Designing a minibinder against MsrA

The binder in this series covers a mixed surface of loops and helices on peptide methionine sulfoxide reductase MsrA, an enzyme that repairs oxidized methionine. Two loops contribute prolines, a leucine and a phenylalanine, nearby helices add further nonpolar side chains, and acidic and basic residues are scattered around them.

Target sequence: MEKATFAGGCFWCMVTPFDELPGIEGIVSGYAGGETENPSYEDIKTGTTGHREVVQITFEPDIFPYEKLLELYWQQIDPTDVEGQFHDRGPQYRTAIFYHNELQMEQAIESKKKLEQSGIFKKPIVTDILPAAPFYPAEDYHQDFHKKNPDEYKLDRKKSGRDEFIKEHWD

Starting binder, 75 residues: SFRDLSDEQKDRRALFWEDPGFFDAVVREVRRRAIAAGRGGRFTSADFREVMRELIPRYSPEERARFRERLLRRQ

Modelled complex:
């Protein structure tokens, strides 16, 4: 088992497509990368804690390799956005890969380089590649939000423009 | 072990691990189905398996054999 930690904006949206993939043992929405301990969602919303909204995935790399998680990650985000993700503006929504070991770091760097060379995006790739930081699970209300509040989730995701962006660049 | 897998399971594992084009095609089709069904970006293991089963026949026996060989060399 390994952990993978991704910041890609709204952590309600970032749980999919990962949560039901083969080899995924768990996924938790939370906060990481900032200086404050035990931040609340209200603290994060201020944009002042340094924390990003993240998902932390527990996965079996012999079933689903980290390189494939990275390929999916890049397809969920606007990696050229310095100010947020889609509808969600602020530093807590900036994209990042938090690597948990040296192999993850190497694979993340190589995947970013491949994305830059692909020409899919016309602006620089600004996603940060950072060492793993203390992870703070978000409040229970935020966990599996797409399952607990499907109508609210669908509306929020539709309004964000994420799916339209993905279709434009990857379909 | 790999040798104990069915032919379909062998091809599925080999293509999934060794052919980036196969993985990209699977993800694209699973995403298309998820959007069409009103699920947003939610992928399921069942959809993944079903799409892989549908795409494997697009590969020739020779192509599938080459990917099996690549997988065995990795392991």
């Amino acid at each position: 088992m390994e952990k993978a930690t991704f910041a890609g904006g709204c952590f309600w949206c970032m749980v999919t497509p990962f949560d039901e993939l083969p080899g995924i043992e768990g996924i938790v929405s939370g906060y990481a990368g900032g200086e404050t301990e035990n931040p609340s969602y209200e603290d994060i919303k201020t944009g002042t804690t340094g924390h990003r909204e993240v998902v932390q995935i527990t996965f079996e790399p012999d079933i689903f390799p980290y390189e494939k998680l990275l390929e999916l990650y890049w397809q969920q985000i606007d990696p050229t956005d310095v100010e947020g993700q889609f509808h969600d503006r602020g530093p807590q929504y900036r994209t990042a890969i938090f690597y948990h070991n040296e192999l993850q770091m190497e694979q993340a760097i190589e995947s970013k380089k491949k994305l830059e060379q692909s020409g899919i995006f016309k602006k620089p790739i600004v996603t940060d590649i950072l060492p793993a930081a203390p992870f703070y699970p978000a409040e229970d209300y935020h966990q599996d939000f797409h399952k607990k509040n499907p109508d609210e989730y669908k509306l929020d995701r539709k309004k964000s423009g994420r799916d339209e962006f993905i279709k434009e660049h990857w379909d | 072990s790999f040798r104990d897998l069915s032919d379909e399971q062998k091809d599925r594992r080999a293509l999934f691990w060794e052919d980036p084009g196969f993985f990209d095609a699977v993800v694209r089709e699973v995403r298309r189905r998820a959007i069409a069904a009103g699920r947003g970006g939610r992928f399921t293991s069942a959809d993944f398996r079903e799409v892989m089963r549908e795409l494997i026949p697009r590969y020739s026996p020779e192509e599938r054999a080459r990917f099996r060989e690549r997988l065995l060399r990795r392991q």

The structures here are computed, and so is every effect on binding, which reflects a structure prediction model's assessment of the interface and not a measurement.

In the starting model, the binder's helix 1 lies against the target loop around D62 to P65, and helix 2 crosses the target helix carrying K68 to Q75. The binder's next loop and helix 3 follow the target loop from T16 to L21. Each mutant is made from the best design so far and compared with it.

1. F23V, in the binder's helix 2, is predicted to impair binding. The original phenylalanine nestles among the target's F64, L72, K68 and E71, the last two offering hydrocarbon stems beneath their charged tips. Valine is also nonpolar but probably too short to span this patch. The model cannot place the mutant with confidence, and F23 stays.

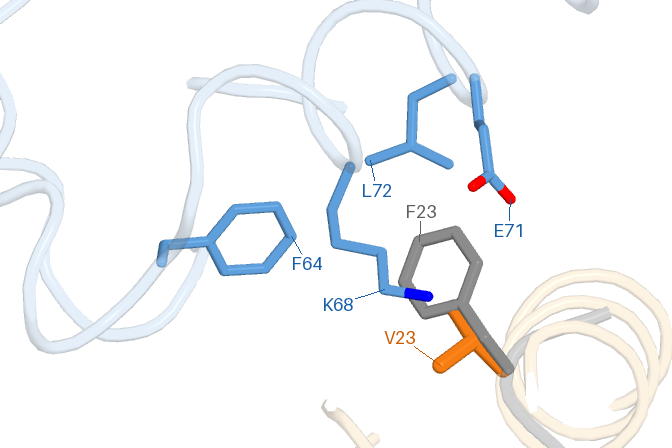
F23V laid onto the earlier design's pose, with the old side chain in gray, the new one in orange and the target's F64, K68, E71 and L72 in blue. Here and below, any dashes link polar atoms that lie close in one sampled model; the text follows the consensus of the predictions, so the two can differ.

2. F43W, in the binder's loop between helices 2 and 3, leaves predicted affinity about the same. Phenylalanine rests against the target's P17. Tryptophan keeps that contact, reaches the target's L72 and forms a backbone hydrogen bond with its T16, while the binder's R42 loses its packing against T16. The gains and losses may cancel, and the replacement is not carried forward.

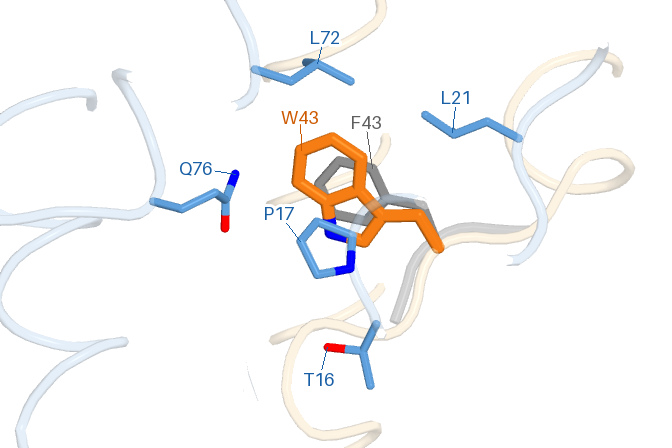
F43W with the target's T16, P17, L21, L72 and Q76.

3. With F43R at the same loop position, predicted affinity decreases. No reliable arrangement of the complex emerges, so arginine's contacts are unknown. Since both phenylalanine and tryptophan are accommodated, the surface around the target's P17 seems to prefer an aromatic face to a flexible, charged chain. F43 is kept.

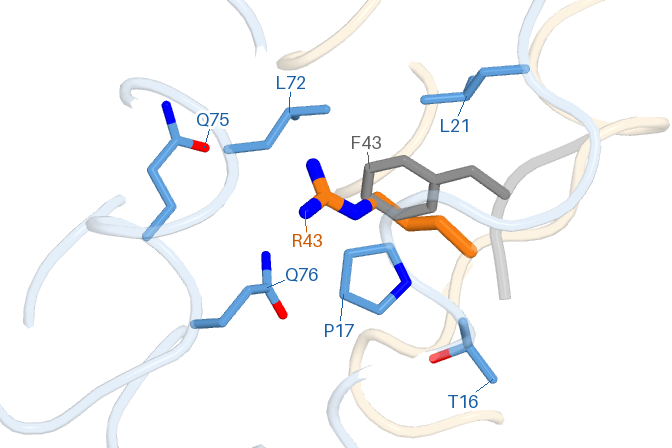
F43R near the target's T16, P17, L21 and L72.

4. W17Y, in helix 1, is predicted to be harmful. Tryptophan lays its broad double ring against the target's D62 and P65, whereas with tyrosine the binder's position becomes uncertain. A smaller ring plausibly covers less of that loop. The design retains W17.

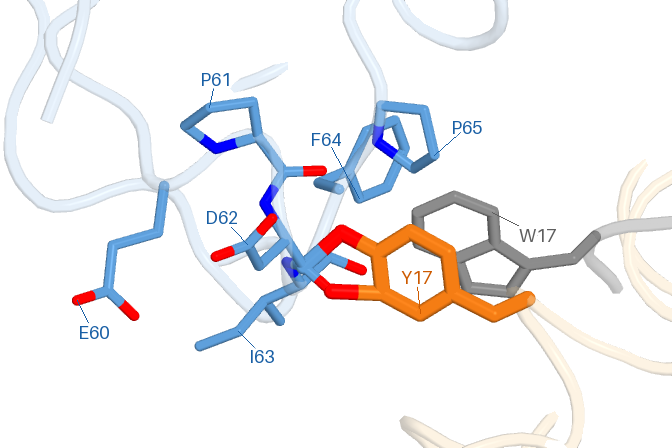
W17Y beside the target loop from E60 to P65.

5. F16K in helix 1 and R31L in helix 2 together give a predicted loss. F16 had leaned on the target's F64 and K68, and R31 had supplied a hydrogen bond to the target's Q75, a salt bridge to D171 and contact with I166. Lysine could bring like charges together near K68, and leucine cannot make arginine's polar bonds. The mutant has no dependable docking, and the blame cannot be divided. Both replacements are dropped.

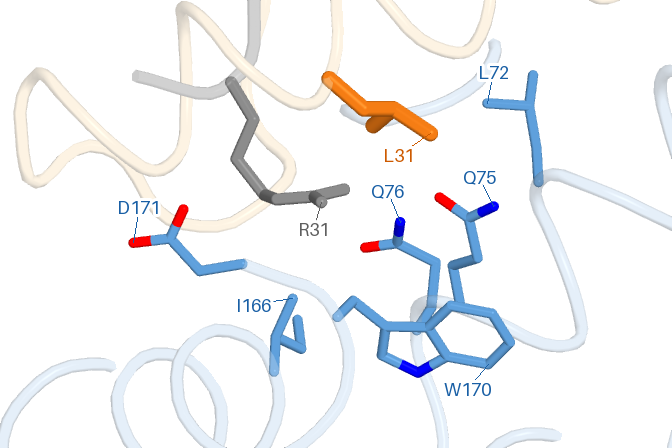
R31L with the target's Q75, I166, W170 and D171.

6. F23Y lowers predicted affinity. It adds just a hydroxyl to the helix 2 ring that sits among the target's F64, K68, E71 and L72, yet the model becomes unsure where the binder belongs. The site may lack either room or a hydrogen-bonding partner for that polar group. Phenylalanine remains.

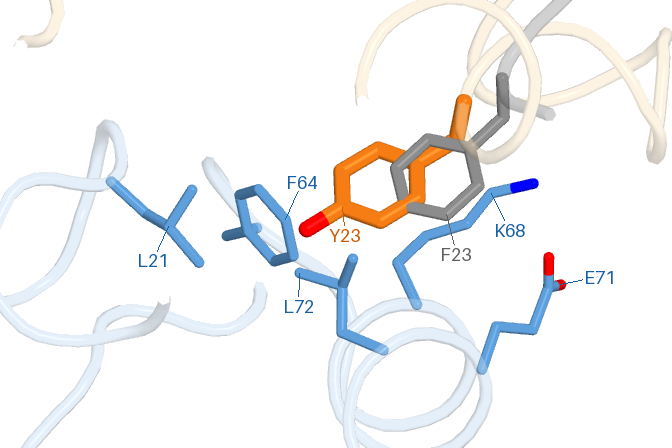
F23Y laid onto the earlier design's pose, among the target's L21, F64, K68, E71 and L72.

7. Pairing R28E in helix 2 with F43G in the loop is predicted to impair binding. R28 only grazes the target's W170 and D171, though a glutamate there might be repelled by D171. Glycine removes the ring that meets the target's P17 and probably loosens the loop. Either could matter, and there is no trustworthy bound structure to inspect. Neither is kept.

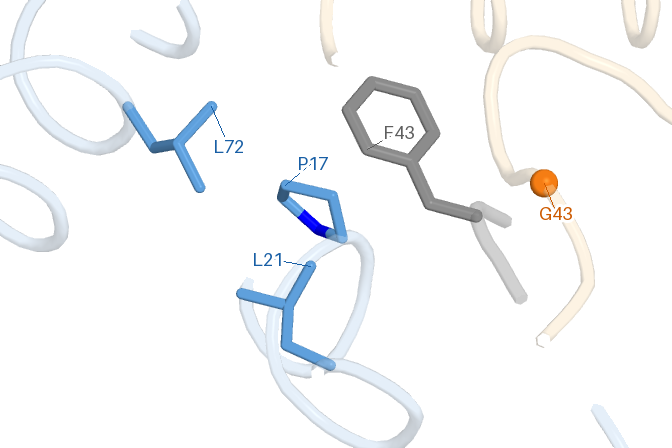
F43G laid onto the earlier design's pose, next to the target's P17, L21 and L72.

8. With G41F, in the binder's loop, predicted affinity increases. Glycine makes only glancing contact with the target's T16, P17, R157 and D163, while phenylalanine settles against the target's I166. The binder's R31 gives up its own contact with I166, and its F16 gains one with the target's P65. The likely benefit is a ring covering nonpolar surface that glycine could not reach. This mutant becomes the best design so far.

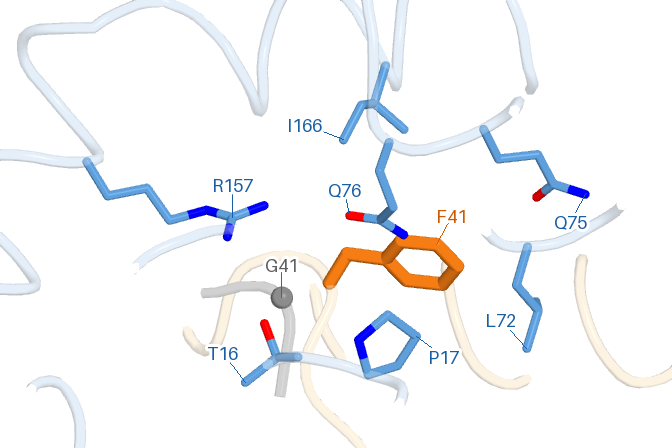
G41F with the target's T16, P17, R157 and I166.

9. F16M, in helix 1, brings a predicted loss. The phenylalanine now touches the target's F64, P65 and K68, and the methionine mutant cannot be positioned reliably. Methionine is hydrophobic too, but in this design its flexible chain may steady the helix less well than a rigid ring. The replacement is set aside.

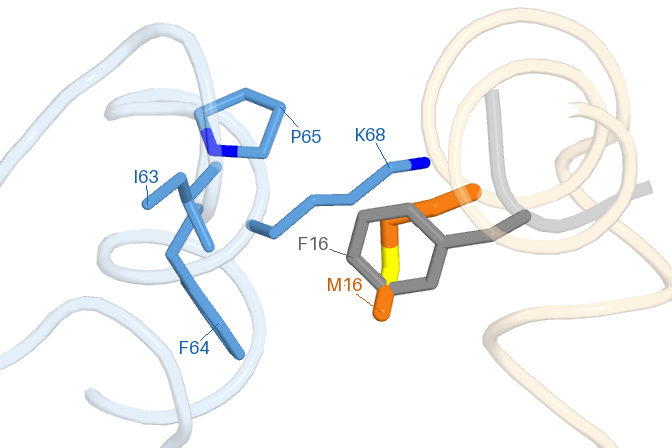
F16M facing the target's I63, F64, P65 and K68.

10. R49Y, in helix 3, brings a large predicted gain. Arginine has no consistent contact with the target, whereas tyrosine lies against the target's P22. Aromatic faces pair well with proline rings, so the replacement probably turns an idle position into an extension of the interface. Y49 is carried forward along with F41.

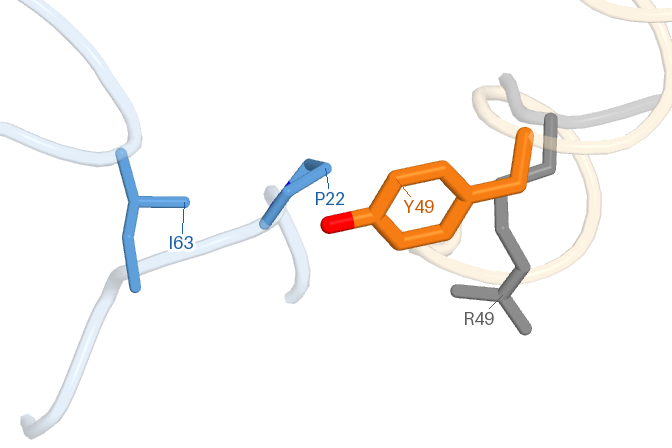
R49Y with the target's P22 and I63.

11. F16V is predicted to be harmful. Where phenylalanine reaches the target's F64, P65 and K68, valine meets only P65. Further along helix 1, the binder's W17 loses its contact with the target's D62, and the binder's R13 picks one up. The short, branched side chain appears to leave too much of the patch uncovered, F64 in particular. The best design so far is unchanged.

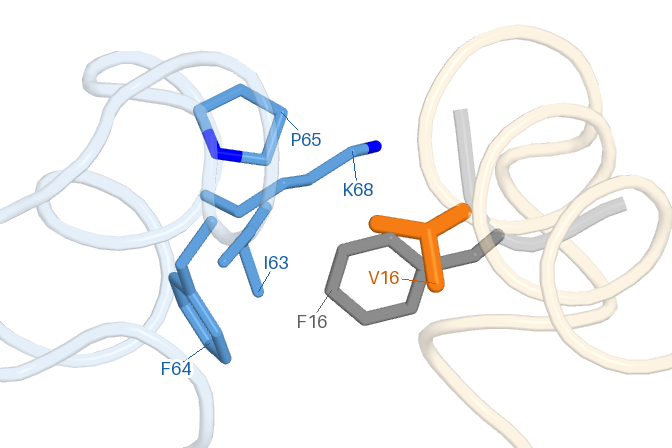
F16V beside the target's I63, F64, P65 and K68.

12. W17Y, now in a binder carrying F41 and Y49, decreases predicted affinity. This time the contacts can be read: tyrosine touches the target's D62 and P65, as tryptophan does, and adds a hydrogen bond to the backbone of P61. Those contacts alone do not explain the loss, although tryptophan's larger surface may be worth more than the added bond. W17 stays.

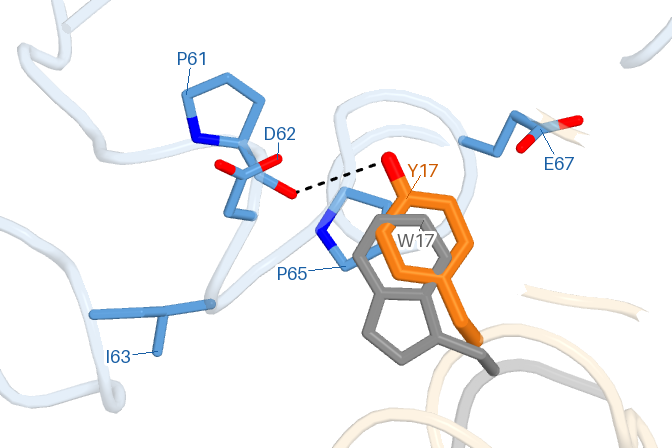
W17Y with the target's P61, D62, I63 and P65.

13. F23Y in helix 2 combined with F41R in the loop is predicted to impair binding severely. In the best design so far, F23 sits among the target's F64, K68, E71 and L72, and F41 lies across its D163, I166 and K167. Both replacements put polar groups where a plain ring had been, and the model finds no convincing way to seat the binder. This pair does not show how much each contributes, and both are discarded.

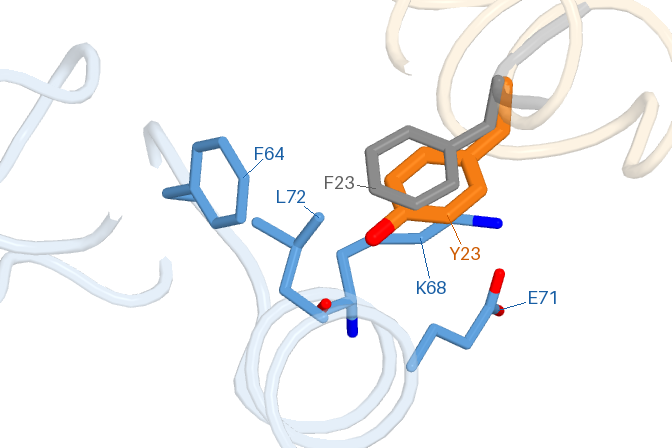
F23Y laid onto the earlier design's pose, with the target's F64, K68, E71 and L72.

14. F23W in helix 2 and R42N in the loop produce a large predicted loss. Tryptophan may be too bulky for the space phenylalanine occupies by the target's F64 and L72. Asparagine removes a positive charge from near the target's K147, but it also forfeits arginine's salt bridge with E20 and may not reach T16. The bound arrangement is uncertain, and neither replacement is tested alone, so the cause stays open. F23 and R42 remain.

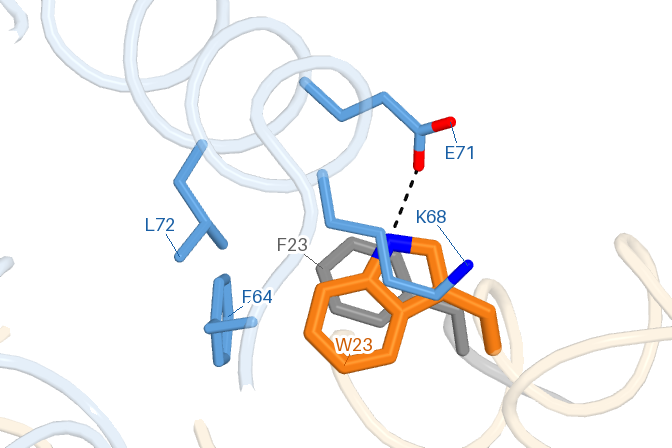
F23W among the target's F64, K68, E71 and L72.

15. With F41R alone, predicted affinity falls sharply. Arginine might seem a good partner for the target's D163, but the phenylalanine it replaces also covers the target's nonpolar I166 and positively charged K167, which probably suit it poorly. The model cannot settle on a placement. This replacement is enough for a large predicted loss without the F23Y of mutant 13, and F41 is kept.

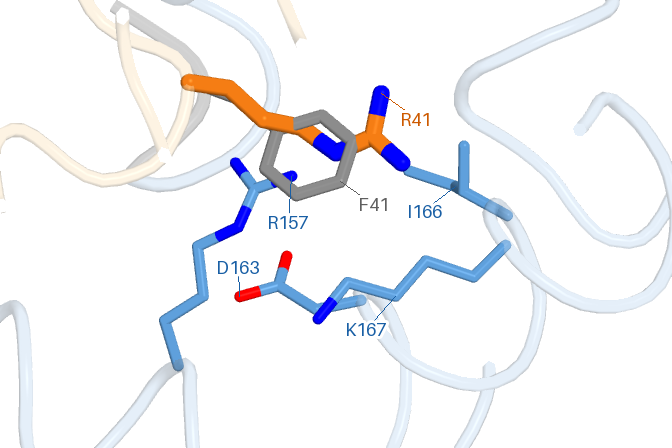
F41R laid onto the earlier design's pose, near the target's R157, D163, I166 and K167.

16. Y49F, in helix 3, is predicted to be very harmful. The ring still meets the target's P22, and only the hydroxyl is gone. Elsewhere, the binder's S45 loses contact with P22, its F41 trades the target's D163 for P17 and Q76, and its R31 gains the target's W170. These shifts hint that the binder sits differently, but the hydroxyl had no evident partner on the target, so the size of the loss is unexplained. Tyrosine stays.

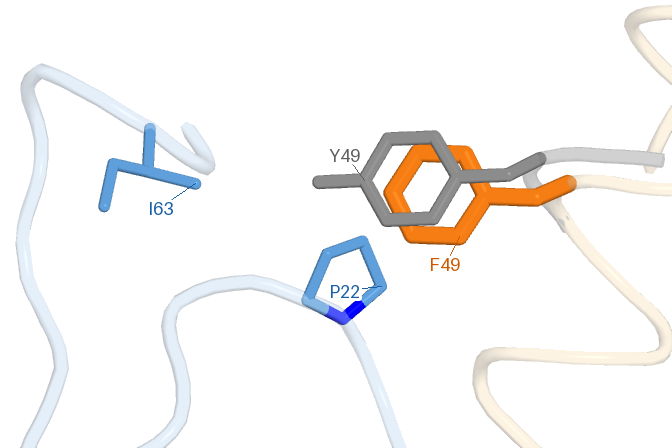
Y49F next to the target's P22 and I63.

17. F16M in helix 1 together with S45T in helix 3 is predicted to improve binding. Threonine keeps serine's hydrogen bonds to the backbone of the target's E20 and its contact with P22, and adds a hydrogen bond to the backbone of L21. Methionine retains the target's F64 but lets go of P65 and K68. Nearby, the binder's W17 gains hydrogen bonds to the target's backbone at P61 and D62, and its R13 meets D62. Since F16M alone was a predicted loss in mutant 9, it is tempting to credit threonine, but that design lacked Y49, and S45T is not tested separately. Both replacements are carried forward.

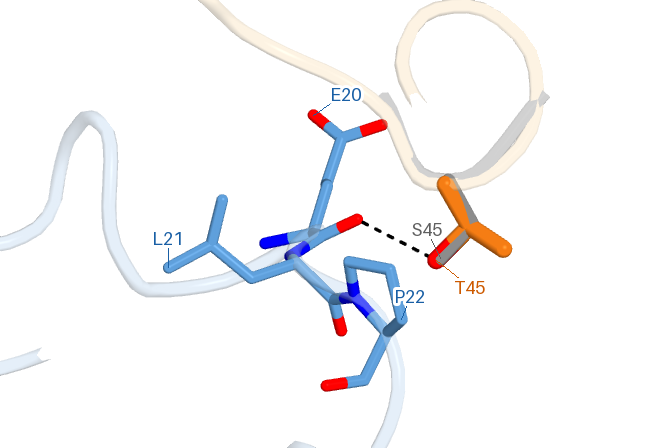
S45T along the target's E20, L21 and P22.

18. F41G in the loop plus T45D in helix 3 greatly decreases predicted affinity. Glycine abandons the target's D163, I166 and K167 and merely brushes T16 and P17. Aspartate keeps the backbone-to-backbone bond with the target's E20 and the contact with P22, but loses threonine's other hydrogen bonds to E20 and L21, and its charge may be unwelcome beside a glutamate. The binder's T44 also loses contact with E20, while its R42 gains T16. Both replacements plausibly contribute, and neither is adopted.

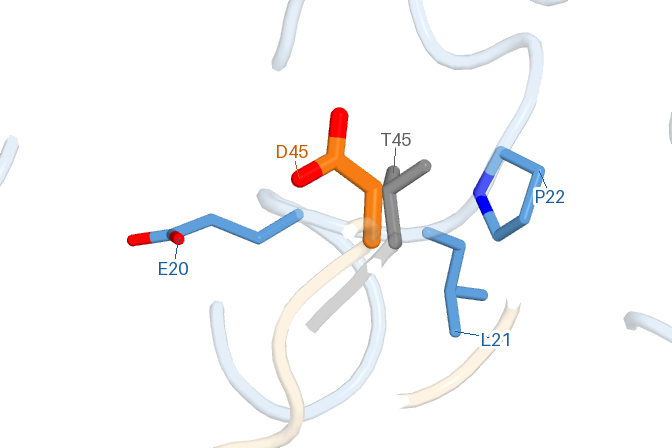
T45D with the target's E20, L21 and P22.

The best design overall is mutant 17. It carries F16M, G41F, S45T and R49Y, has a confidently modelled interface, and is predicted to bind far better than the starting binder.

Final binder: SFRDLSDEQKDRRALMWEDPGFFDAVVREVRRRAIAAGRGFRFTTADFYEVMRELIPRYSPEERARFRERLLRRQ

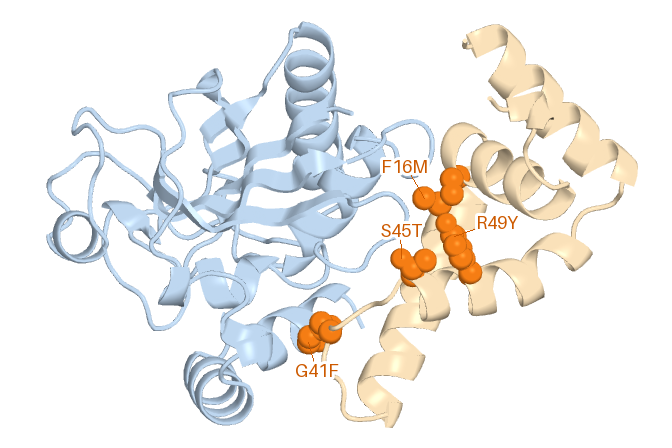
The whole final complex, with the target in pale blue, the binder in pale orange and the side chains that differ from the start as orange spheres.

What this target wants from a binder, according to the predictions, is aromatic rings matched to its prolines and nonpolar patches. They favor phenylalanine at binder position 23, against the target's F64 and L72, and at 41, against I166 and its neighbors. They favor tryptophan at 17 by the target's D62 and P65, phenylalanine or tryptophan at 43 by P17, and specifically tyrosine at 49 by P22. Position 16 suits a sizeable nonpolar side chain that reaches the target's F64, with methionine favored only in the design that also has T45 and Y49. The binder's V27 and F48 add nonpolar contacts but are untested.

Polar contacts surround these rings. The favored design has threonine at 45, hydrogen bonding to the target's backbone at E20 and L21, and arginines at 31 and 42, pairing with the target's D171 and E20. Those positions change only in double mutants, so their individual worth is less certain.

The predictions argue against arginine in place of the rings at 41 or 43, valine at 16 or 23, and probably glycine at 41 or 43 and aspartate at 45. They also discourage treating aromatic residues as interchangeable: W17Y, F23Y and Y49F all look conservative, and each is predicted to impair binding.